A VHH on a bacterial DUF971 domain-containing protein: notes on changes at the interface

The residue that set this site apart was an arginine on a β-strand of the target, followed along the strand by an alanine, a glutamate and two valines. A binder lying across that strand had to deal with both charges and also cover the greasy surface around them. The target was a bacterial DUF971 domain-containing protein, and the sequence used may be one domain of it. The binder was a nanobody (VHH). The structures and binding outcomes on this page all came from a structure prediction model; nothing was measured.

Target sequence: MPTRPVDLKKADEQTLQIDWEDGETSFYPLAFLRRRCPCASCEEARHAKTASNPFRVLQPHEIITDQVTVVRAEVVGRYALHFDWSDGHHEGIYTFDFLRELAQEEVCRKLKEEREQTKG
Starting binder sequence: EVQLVESGGGLVQPGGSLRLSCVGSGRDVGLSDVGWYRQAPGQEPEFLARIELLLPPEYADSVKGRFTISRDLAKSTVYLQMDYLKPEDTAVYYCNARIYRLREEAWGQGTQVTVSS

Residues are numbered sequentially along each chain, not by an antibody scheme. The arginine is the target's R72, and the glutamate is its E74. In the starting design, the binder's CDR1 residue S32 packed on the target's E74, and its side chain hydrogen-bonded to the backbone of V75. In CDR2, binder L53 covered the target's A73 and E74, while L54 sat in a pocket formed by the target's L8, K9, L16, V70 and A73. Framework residues L73 and A74 of the binder lay along the target's N-terminal stretch, near P5, V6 and D7. In CDR3, binder Y100 packed on the target's R72 and E74, R101 packed on its V76 and H82, and the backbones of both binder residues hydrogen-bonded to E74.

Each mutant below was compared with the template, meaning the best design up to that point. A mutant predicted to bind better became the next template.

1. With G to F at position 30, the binder was predicted to hold the target less firmly than the template did. G30 sits in CDR1 and had made only slight contact with the target's V75 and G77. F30 made no lasting contact with the target at all. Elsewhere, binder Y100 lost its packing on the target's E74, and binder R101 lost its packing on V76. A likely reason is size: a large aromatic ring in place of a bare glycine found no surface to cover and may have disturbed its surroundings. The template was unchanged.

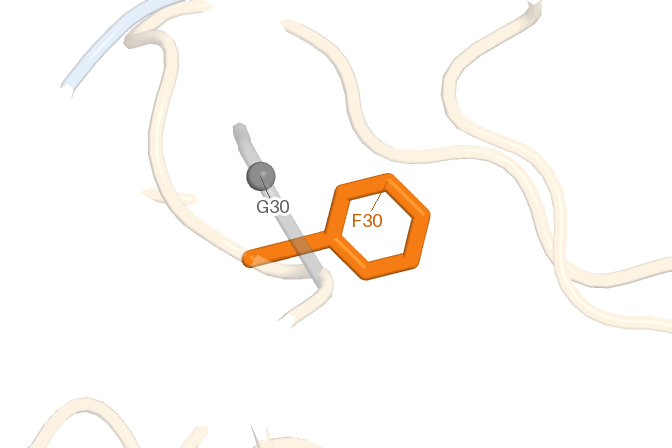
Close-up of G to F at position 30, with the old binder laid onto the new pose; the old side chain is gray and the new one orange, and no target residue (blue in these views) is near enough to be drawn. These views use one predicted model apiece and draw its polar contacts as dashes; the text counts only contacts that most of the models share.

2. With S to H at position 32 and L to I at position 54 in place, predicted binding to the target was far weaker than for the template. S32, in CDR1, had packed on the target's E74 and hydrogen-bonded through its side chain to the backbone of V75. L54, in CDR2, had filled the pocket lined by the target's L8, K9, L16, V70 and A73. The model placed the mutant too uncertainly for its new contacts to be read. Both replacements altered side chains that had been in close contact, so a poorer fit is a fair inference, but the pair cannot be separated. The template stayed.

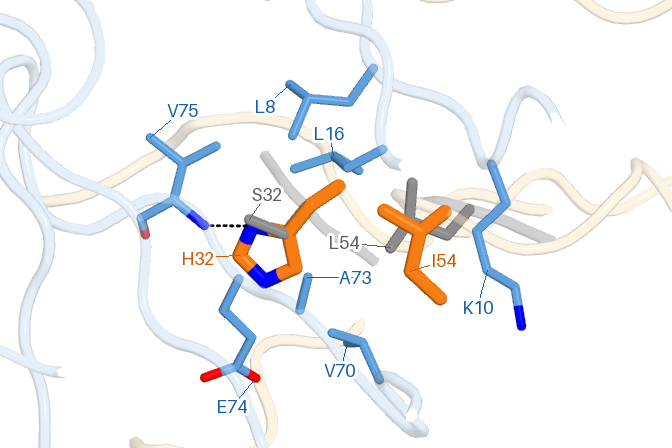
Close-up of L to I at position 54 and S to H at position 32, with the target's L8, K10, L16, V70, A73, E74 and V75.

3. In this model, L to H at position 54, I to V at position 99 and R to T at position 101 appeared to leave the mutant far worse at binding the target. L54 had been the CDR2 residue in the greasy pocket. I99, in CDR3, had only brushed the target's E74. Its neighbor R101 had packed on the target's V76 and H82, with its backbone hydrogen-bonded to E74. Again the predicted placement was too unsure to show what replaced these contacts. Putting a polar ring where leucine had met mostly hydrophobic residues probably cost something, though the loss of the arginine side chain may have mattered as much. The mutant was dropped.

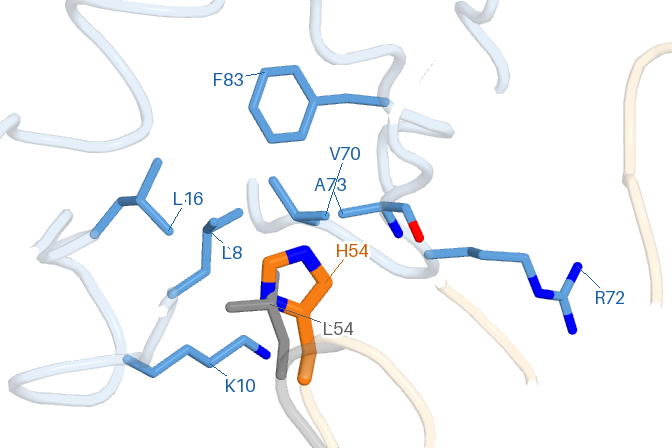
Close-up of L to H at position 54, with the mutant laid onto the earlier design's pose, showing the target's L8, K10, L16, V70, R72, A73 and F83.

4. With Y to H at position 100, the binder was predicted to hold the target more firmly than the template did. This CDR3 residue lies directly over the target's two charged neighbors. Y100 had packed on R72 and E74, with its backbone hydrogen-bonded to E74, and H100 kept every one of those contacts. The contact pattern therefore does not account for the gain. One possibility is that a smaller, more polar aromatic ring suited a spot between an arginine and a glutamate better than tyrosine did. H100 was carried forward in the new template.

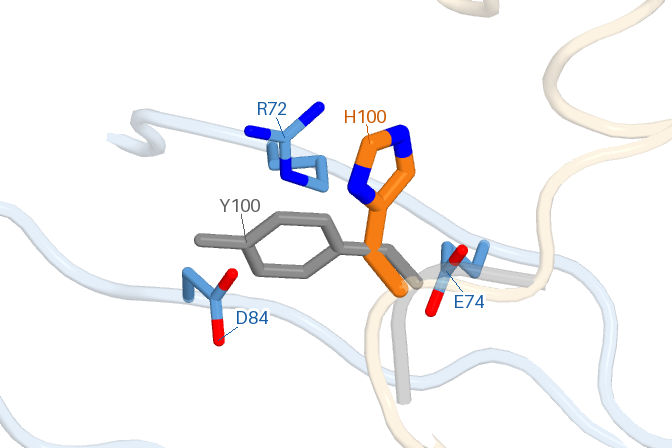
Close-up of Y to H at position 100, with the target's R72, E74 and D84.

5. With E to Q at position 52 in place, predicted binding to the target was about the same as for the template. E52, in CDR2, had formed a salt bridge with the target's R72. Q52 is similar in size but carries no charge, and it made no lasting contact with the target. Losing an ion pair with so little effect suggests that this one added little to the predicted binding, perhaps because H100 still covered R72. The template kept E52.

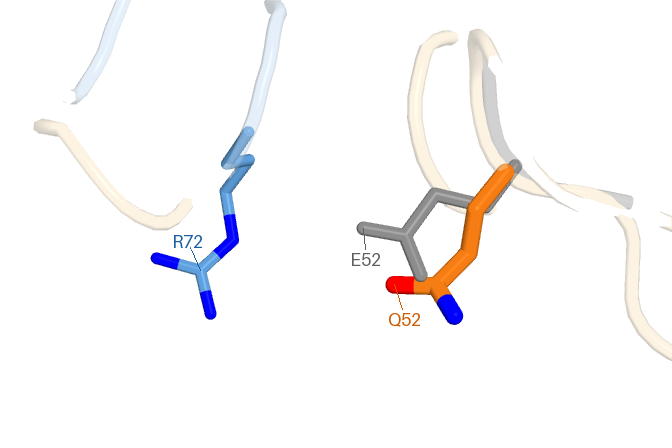
Close-up of E to Q at position 52, with the target's R72.

6. In this model, R to H at position 27, D to N at position 28 and S to N at position 32 appeared to leave the mutant worse at binding the target. All three lie in CDR1. R27 had made no lasting contact, and H27 only grazed the target's G77. D28 had touched G77 lightly, and N28 did the same to V76 and G77. N32 kept both the packing on the target's E74 and the side-chain hydrogen bond to the backbone of V75. The listed contacts do not explain the drop. The removal of the negative charge at position 28 is one candidate, but the three replacements were not tested apart. The template was retained.

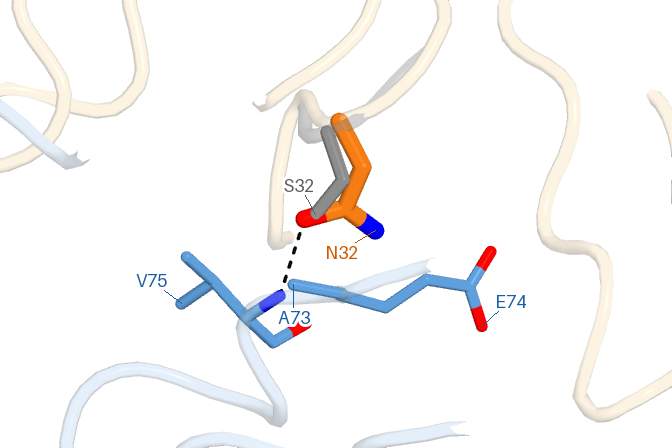
Close-up of S to N at position 32, with the target's A73, E74 and V75.

7. With H to K at position 100, the binder was predicted to hold the target less firmly than the template did. H100 had packed on both R72 and E74 of the target. K100 still packed on R72 and kept its backbone hydrogen bond to E74, but it lost the packing on E74 and brought a second positive charge close to the arginine. Binder L73 gained a backbone-to-backbone hydrogen bond with the target's V6 and packing on V75, which did not make up the difference. Repulsion between like charges, along with the loss of the aromatic ring, is the probable reason. H100 stayed in the template.

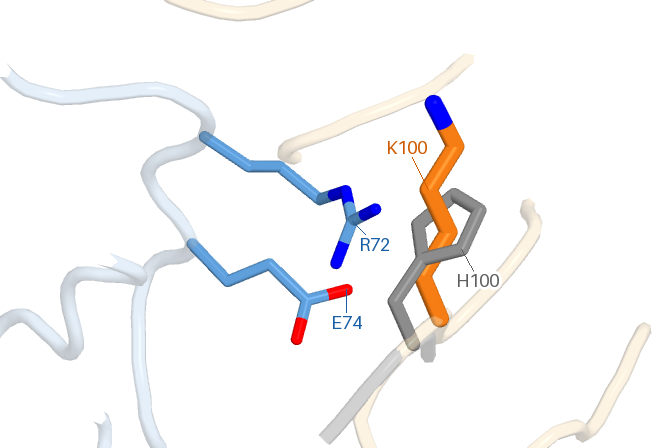
Close-up of H to K at position 100, with the target's R72 and E74.

8. With E to D at position 52 and L to K at position 55 in place, predicted binding to the target was stronger than for the template. Both positions are in CDR2. D52 kept the salt bridge that E52 had made with the target's R72. L55 had made no lasting contact with the target, whereas K55 came close to R72, a pairing of like charges that would not be expected to help by itself. Binder L73 also gained packing on the target's P5. The contacts do not show which replacement produced the gain, and the two were not tested separately. D52 and K55 both entered the new template.

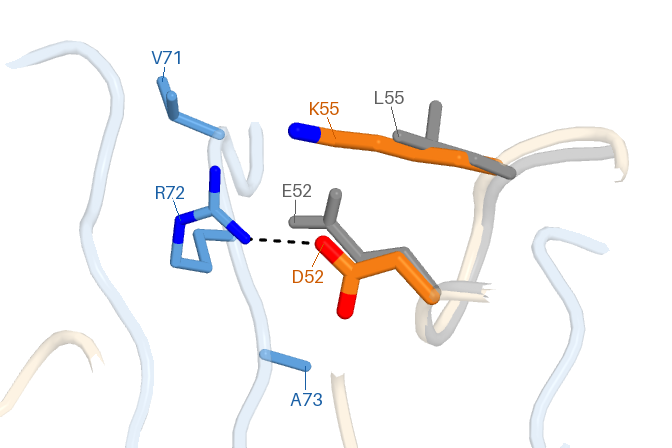
Close-up of E to D at position 52 and L to K at position 55, with the target's V71, R72 and A73.

9. In this model, V to A at position 34 appeared to leave the mutant worse at binding the target. V34 lies at the end of CDR1 and made no lasting contact with the target, and neither did A34. Even so, the predicted pose shifted, and binder L73 lost its packing on the target's P5. The effect was therefore indirect. The smaller alanine may have given the neighboring parts of the binder less support in this setting. The template kept V34.

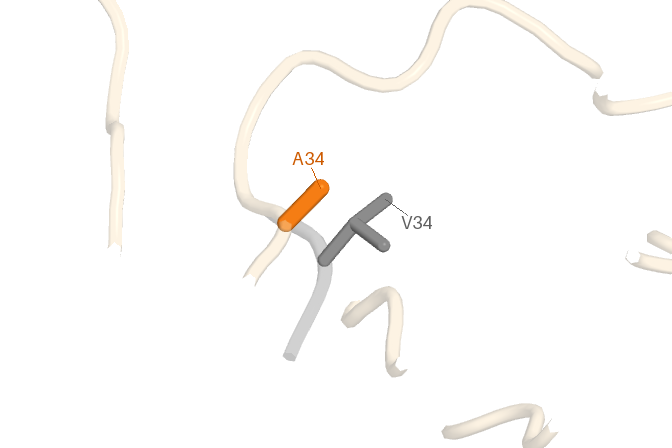
Close-up of V to A at position 34, with no target residue near enough to be drawn.

10. With D to Y at position 33, the binder was predicted to hold the target far less firmly than the template did. D33, in CDR1, had only brushed the target's R72. Y33 made many more contacts: it packed on R72, A73 and E74, and its side chain hydrogen-bonded to the backbone of A73. Binder L73 also gained a backbone-to-backbone hydrogen bond with V6. In exchange, binder D52 lost its salt bridge with R72, K55 moved away from that arginine, and L73 lost its packing on P5. The bulk of tyrosine probably pushed CDR2 out of a better arrangement. The mutant was set aside.

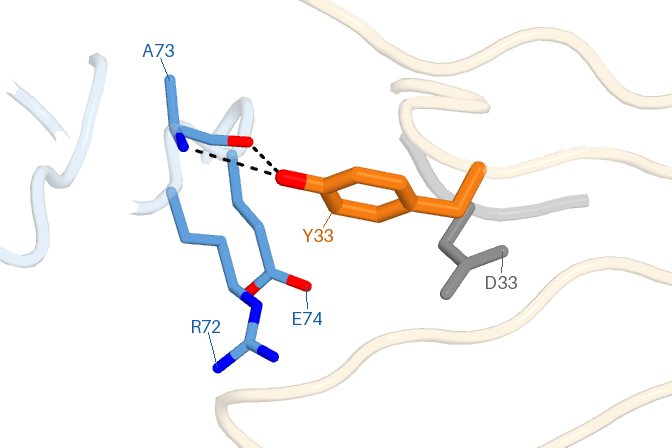
Close-up of D to Y at position 33, with the target's R72, A73 and E74.

11. With D to R at position 28, G to L at position 30 and R to N at position 98 in place, predicted binding to the target was far weaker than for the template. In this template, D28 packed on the target's R78 and formed a salt bridge with it. R28 made no lasting contact, as might be expected when one positive charge is set against another. L30 did gain packing on the target's V75, V76 and G77, where G30 had touched only lightly. At position 98, in CDR3, both the old and the new residue just grazed E74. The reversed charge at position 28 is a plausible cause, though not an isolated one. The template was unchanged.

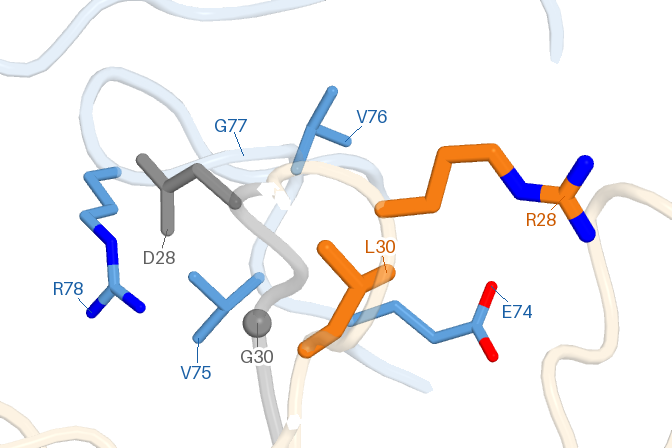
Close-up of G to L at position 30 and D to R at position 28, with the target's E74, V75, V76, G77 and R78.

12. In this model, V to P at position 29, V to A at position 34 and R to K at position 98 appeared to leave the mutant better at binding the target. V29, in CDR1, had barely met the target's G77, whereas P29 packed on both G77 and R78. A34 made no target contact, and K98 touched E74 as lightly as R98 had. Binder L53 gained packing on the target's L8 and L54 gained packing on V70, while L73 lost its packing on P5. V to A at position 34 had been predicted to weaken this same template when made alone, so the gain depended on at least one of the other replacements. The new contacts of P29 are the most visible candidate. All three replacements were carried into the new template.

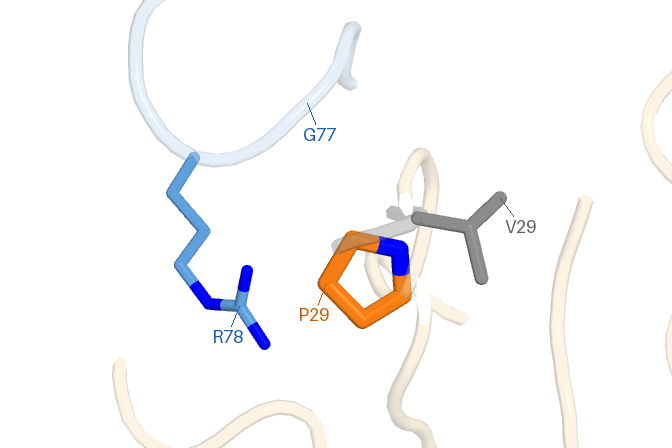
Close-up of V to P at position 29, with the target's G77 and R78.

13. With K to S at position 55 and R to E at position 101, the binder was predicted to hold the target far less firmly than the template did. K55 had stood close to the target's R72, and S55 made no lasting contact. R101 had packed on V76 and H82. E101 kept the backbone hydrogen bond to E74, packed on E74 and H82 and hydrogen-bonded to H82, but it set a negative charge near the target's E74 and D84. Binder D52 lost its salt bridge with R72, P29 its packing on G77, and L54 its packing on L8. New contacts from binder R71 to the target's D7 and L8, and from L54 to R72, did not compensate. Repulsion around E101 is the likeliest reason, although S55 changed at the same time. The template stayed.

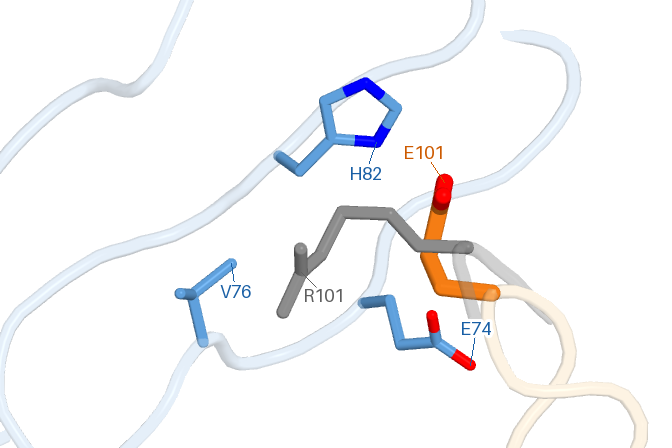
Close-up of R to E at position 101, with the target's E74, V76 and H82.

14. With P to T at position 57 in place, predicted binding to the target was about the same as for the template. This CDR2 residue made no lasting contact with the target either before or after the change. The simplest reading is that the position lies outside the working interface and that the binder tolerated the swap. P57 was kept.

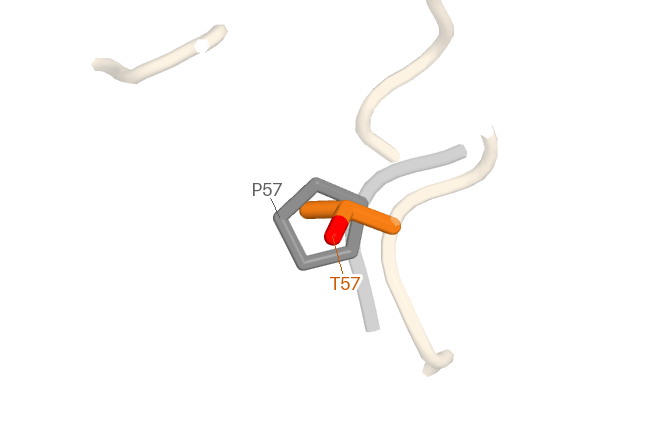
Close-up of P to T at position 57, with no target residue near enough to be drawn.

15. In this model, L to S at position 102 appeared to leave the mutant no better or worse at binding the target. L102 follows R101 in CDR3, yet neither the leucine nor the serine made lasting contact with the target. Exchanging a greasy side chain for a small polar one probably mattered little because the target was not touching it. L102 remained in the template.

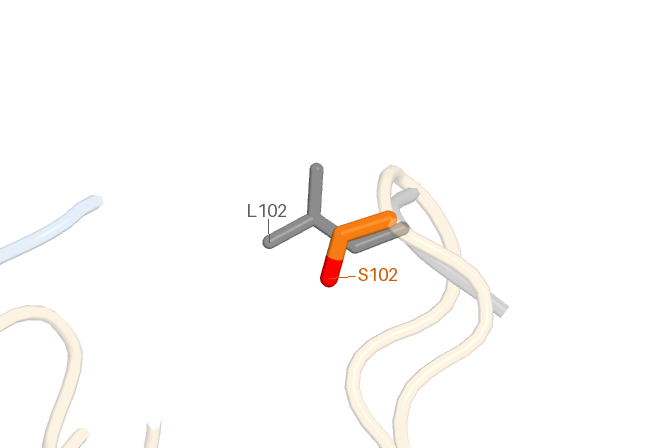
Close-up of L to S at position 102, with no target residue near enough to be drawn.

16. With L to F at position 53 and R to S at position 101, the binder was predicted to hold the target far less firmly than the template did. L53 had packed on the target's L8, A73 and E74, and F53 kept those contacts and added V75. S101 kept the backbone hydrogen bond to E74 and added another hydrogen bond to that residue, but it lost the packing on V76 and H82. Next door, binder L54 gave up L8 and L16 and turned up against R72 instead. K55 moved away from R72, and L73 regained P5. Serine is probably too small to cover what the arginine had covered, though the larger ring at position 53 may also have displaced L54. The template was retained.

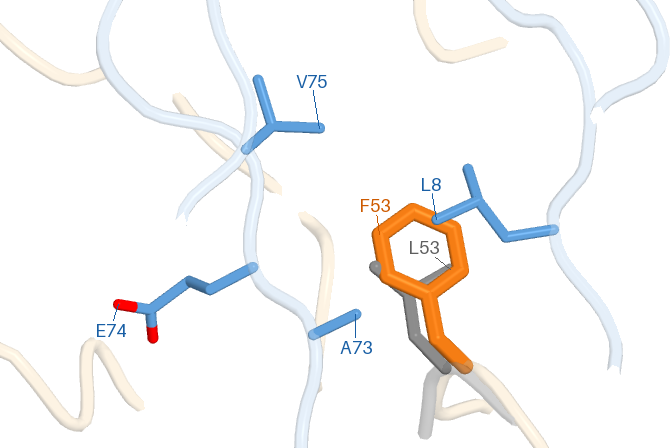
Close-up of L to F at position 53, with the target's L8, A73, E74 and V75.

17. With R to F at position 27, D to N at position 28 and D to R at position 33 in place, predicted binding to the target was far weaker than for the template. All three replacements were in CDR1. R27 had touched the target's G77 lightly, and F27 made no lasting contact. D28 had hydrogen-bonded through its side chain to the backbone of G77, whereas N28 only grazed V75. D33 had brushed R72, and R33 made no lasting contact. Binder R101 also lost its packing on V76. The larger side chain at position 33 may have been hard to accommodate, but the loss of the D28 contact is an equally reasonable suspect. The template was unchanged.

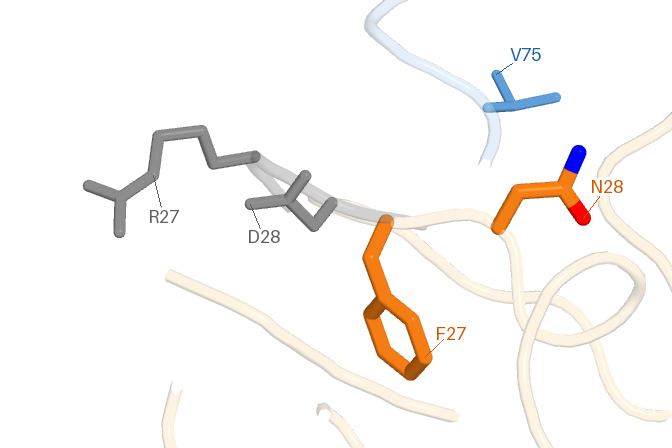
Close-up of D to N at position 28 and R to F at position 27, with the old binder laid onto the new pose, showing the target's V75.

18. In this model, R to T at position 27, G to Q at position 30 and I to H at position 99 appeared to leave the mutant worse at binding the target. T27 lightly touched the target's G77 and R78, where R27 had touched G77 alone. Q30 packed on E74 and V75, a closer contact than G30 had made. H99 brushed E74 just as I99 had. On contacts alone the mutant looked no poorer, so they do not explain the result. One possibility is that the loop paid for filling the glycine position. The template stayed as it was.

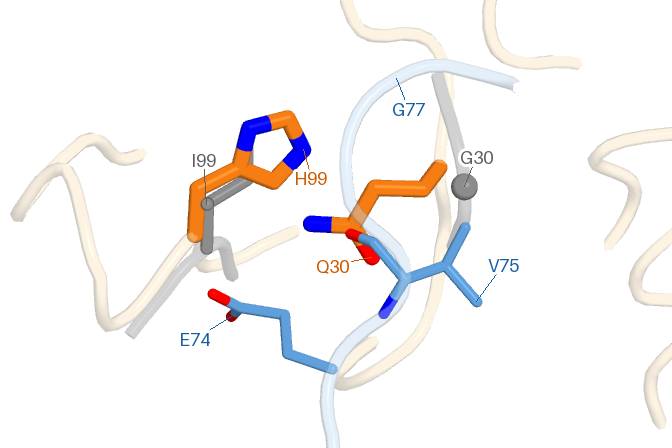
Close-up of G to Q at position 30 and I to H at position 99, with the target's E74, V75 and G77.

The best design overall was the template formed by the mutant in paragraph 12. It differed from the starting design by P29, A34, D52, K55, K98 and H100, and its predicted binding was far stronger than that of the start.

Final binder sequence: EVQLVESGGGLVQPGGSLRLSCVGSGRDPGLSDAGWYRQAPGQEPEFLARIDLLKPPEYADSVKGRFTISRDLAKSTVYLQMDYLKPEDTAVYYCNAKIHRLREEAWGQGTQVTVSS

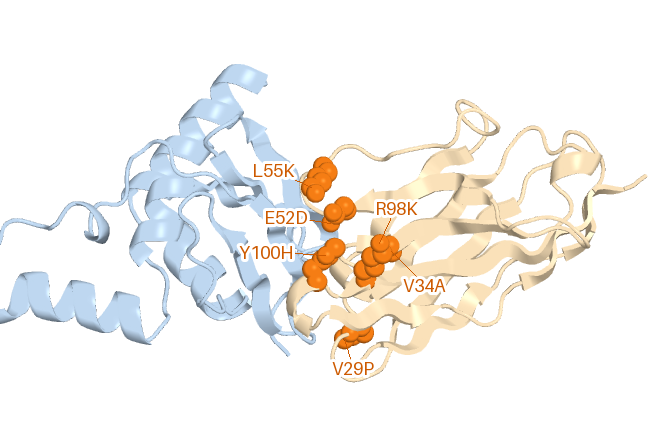
The whole final complex, with the target in pale blue, the binder in pale orange, and the side chains that differ from the start as orange spheres.

What the predictions favored at this site was a greasy core with well-placed polar contacts around it. Binder L54 carried the core, in the pocket formed by the target's L8, K9, K10, L16, V70 and A73. Isoleucine and histidine there both appeared in much weaker mutants, always alongside other changes, so keeping leucine is the cautious choice. L53 beside it also did well as leucine. L73 and A74 held the target's N-terminal stretch, partly through their backbones.

Over the target's R72 and E74, position 100 favored a compact aromatic ring: histidine was predicted better than tyrosine, and lysine worse than histidine. Position 101 favored arginine, which covered V76 and H82. Threonine, glutamate and serine all came with large predicted losses, though never as single changes. An acid at position 52 could pair with R72, but glutamine did about as well as glutamate when tested alone, so that salt bridge should not be overvalued.

In CDR1, the predictions favored a small serine at position 32, aspartate at position 28 near the target's G77 and R78, and glycine at position 30, where a lone phenylalanine was predicted to weaken binding. Aspartate at position 33 was better left alone, since tyrosine was much worse there even with its extra contacts. Proline at position 29 looked promising but was never tested by itself. Positions 57 and 102 tolerated the changes tried, which leaves them free for other needs. The things to avoid were added positive charge at position 100 over R72, negative charge near E74 and D84, and bulk in CDR1 that buys new contacts by disturbing CDR2.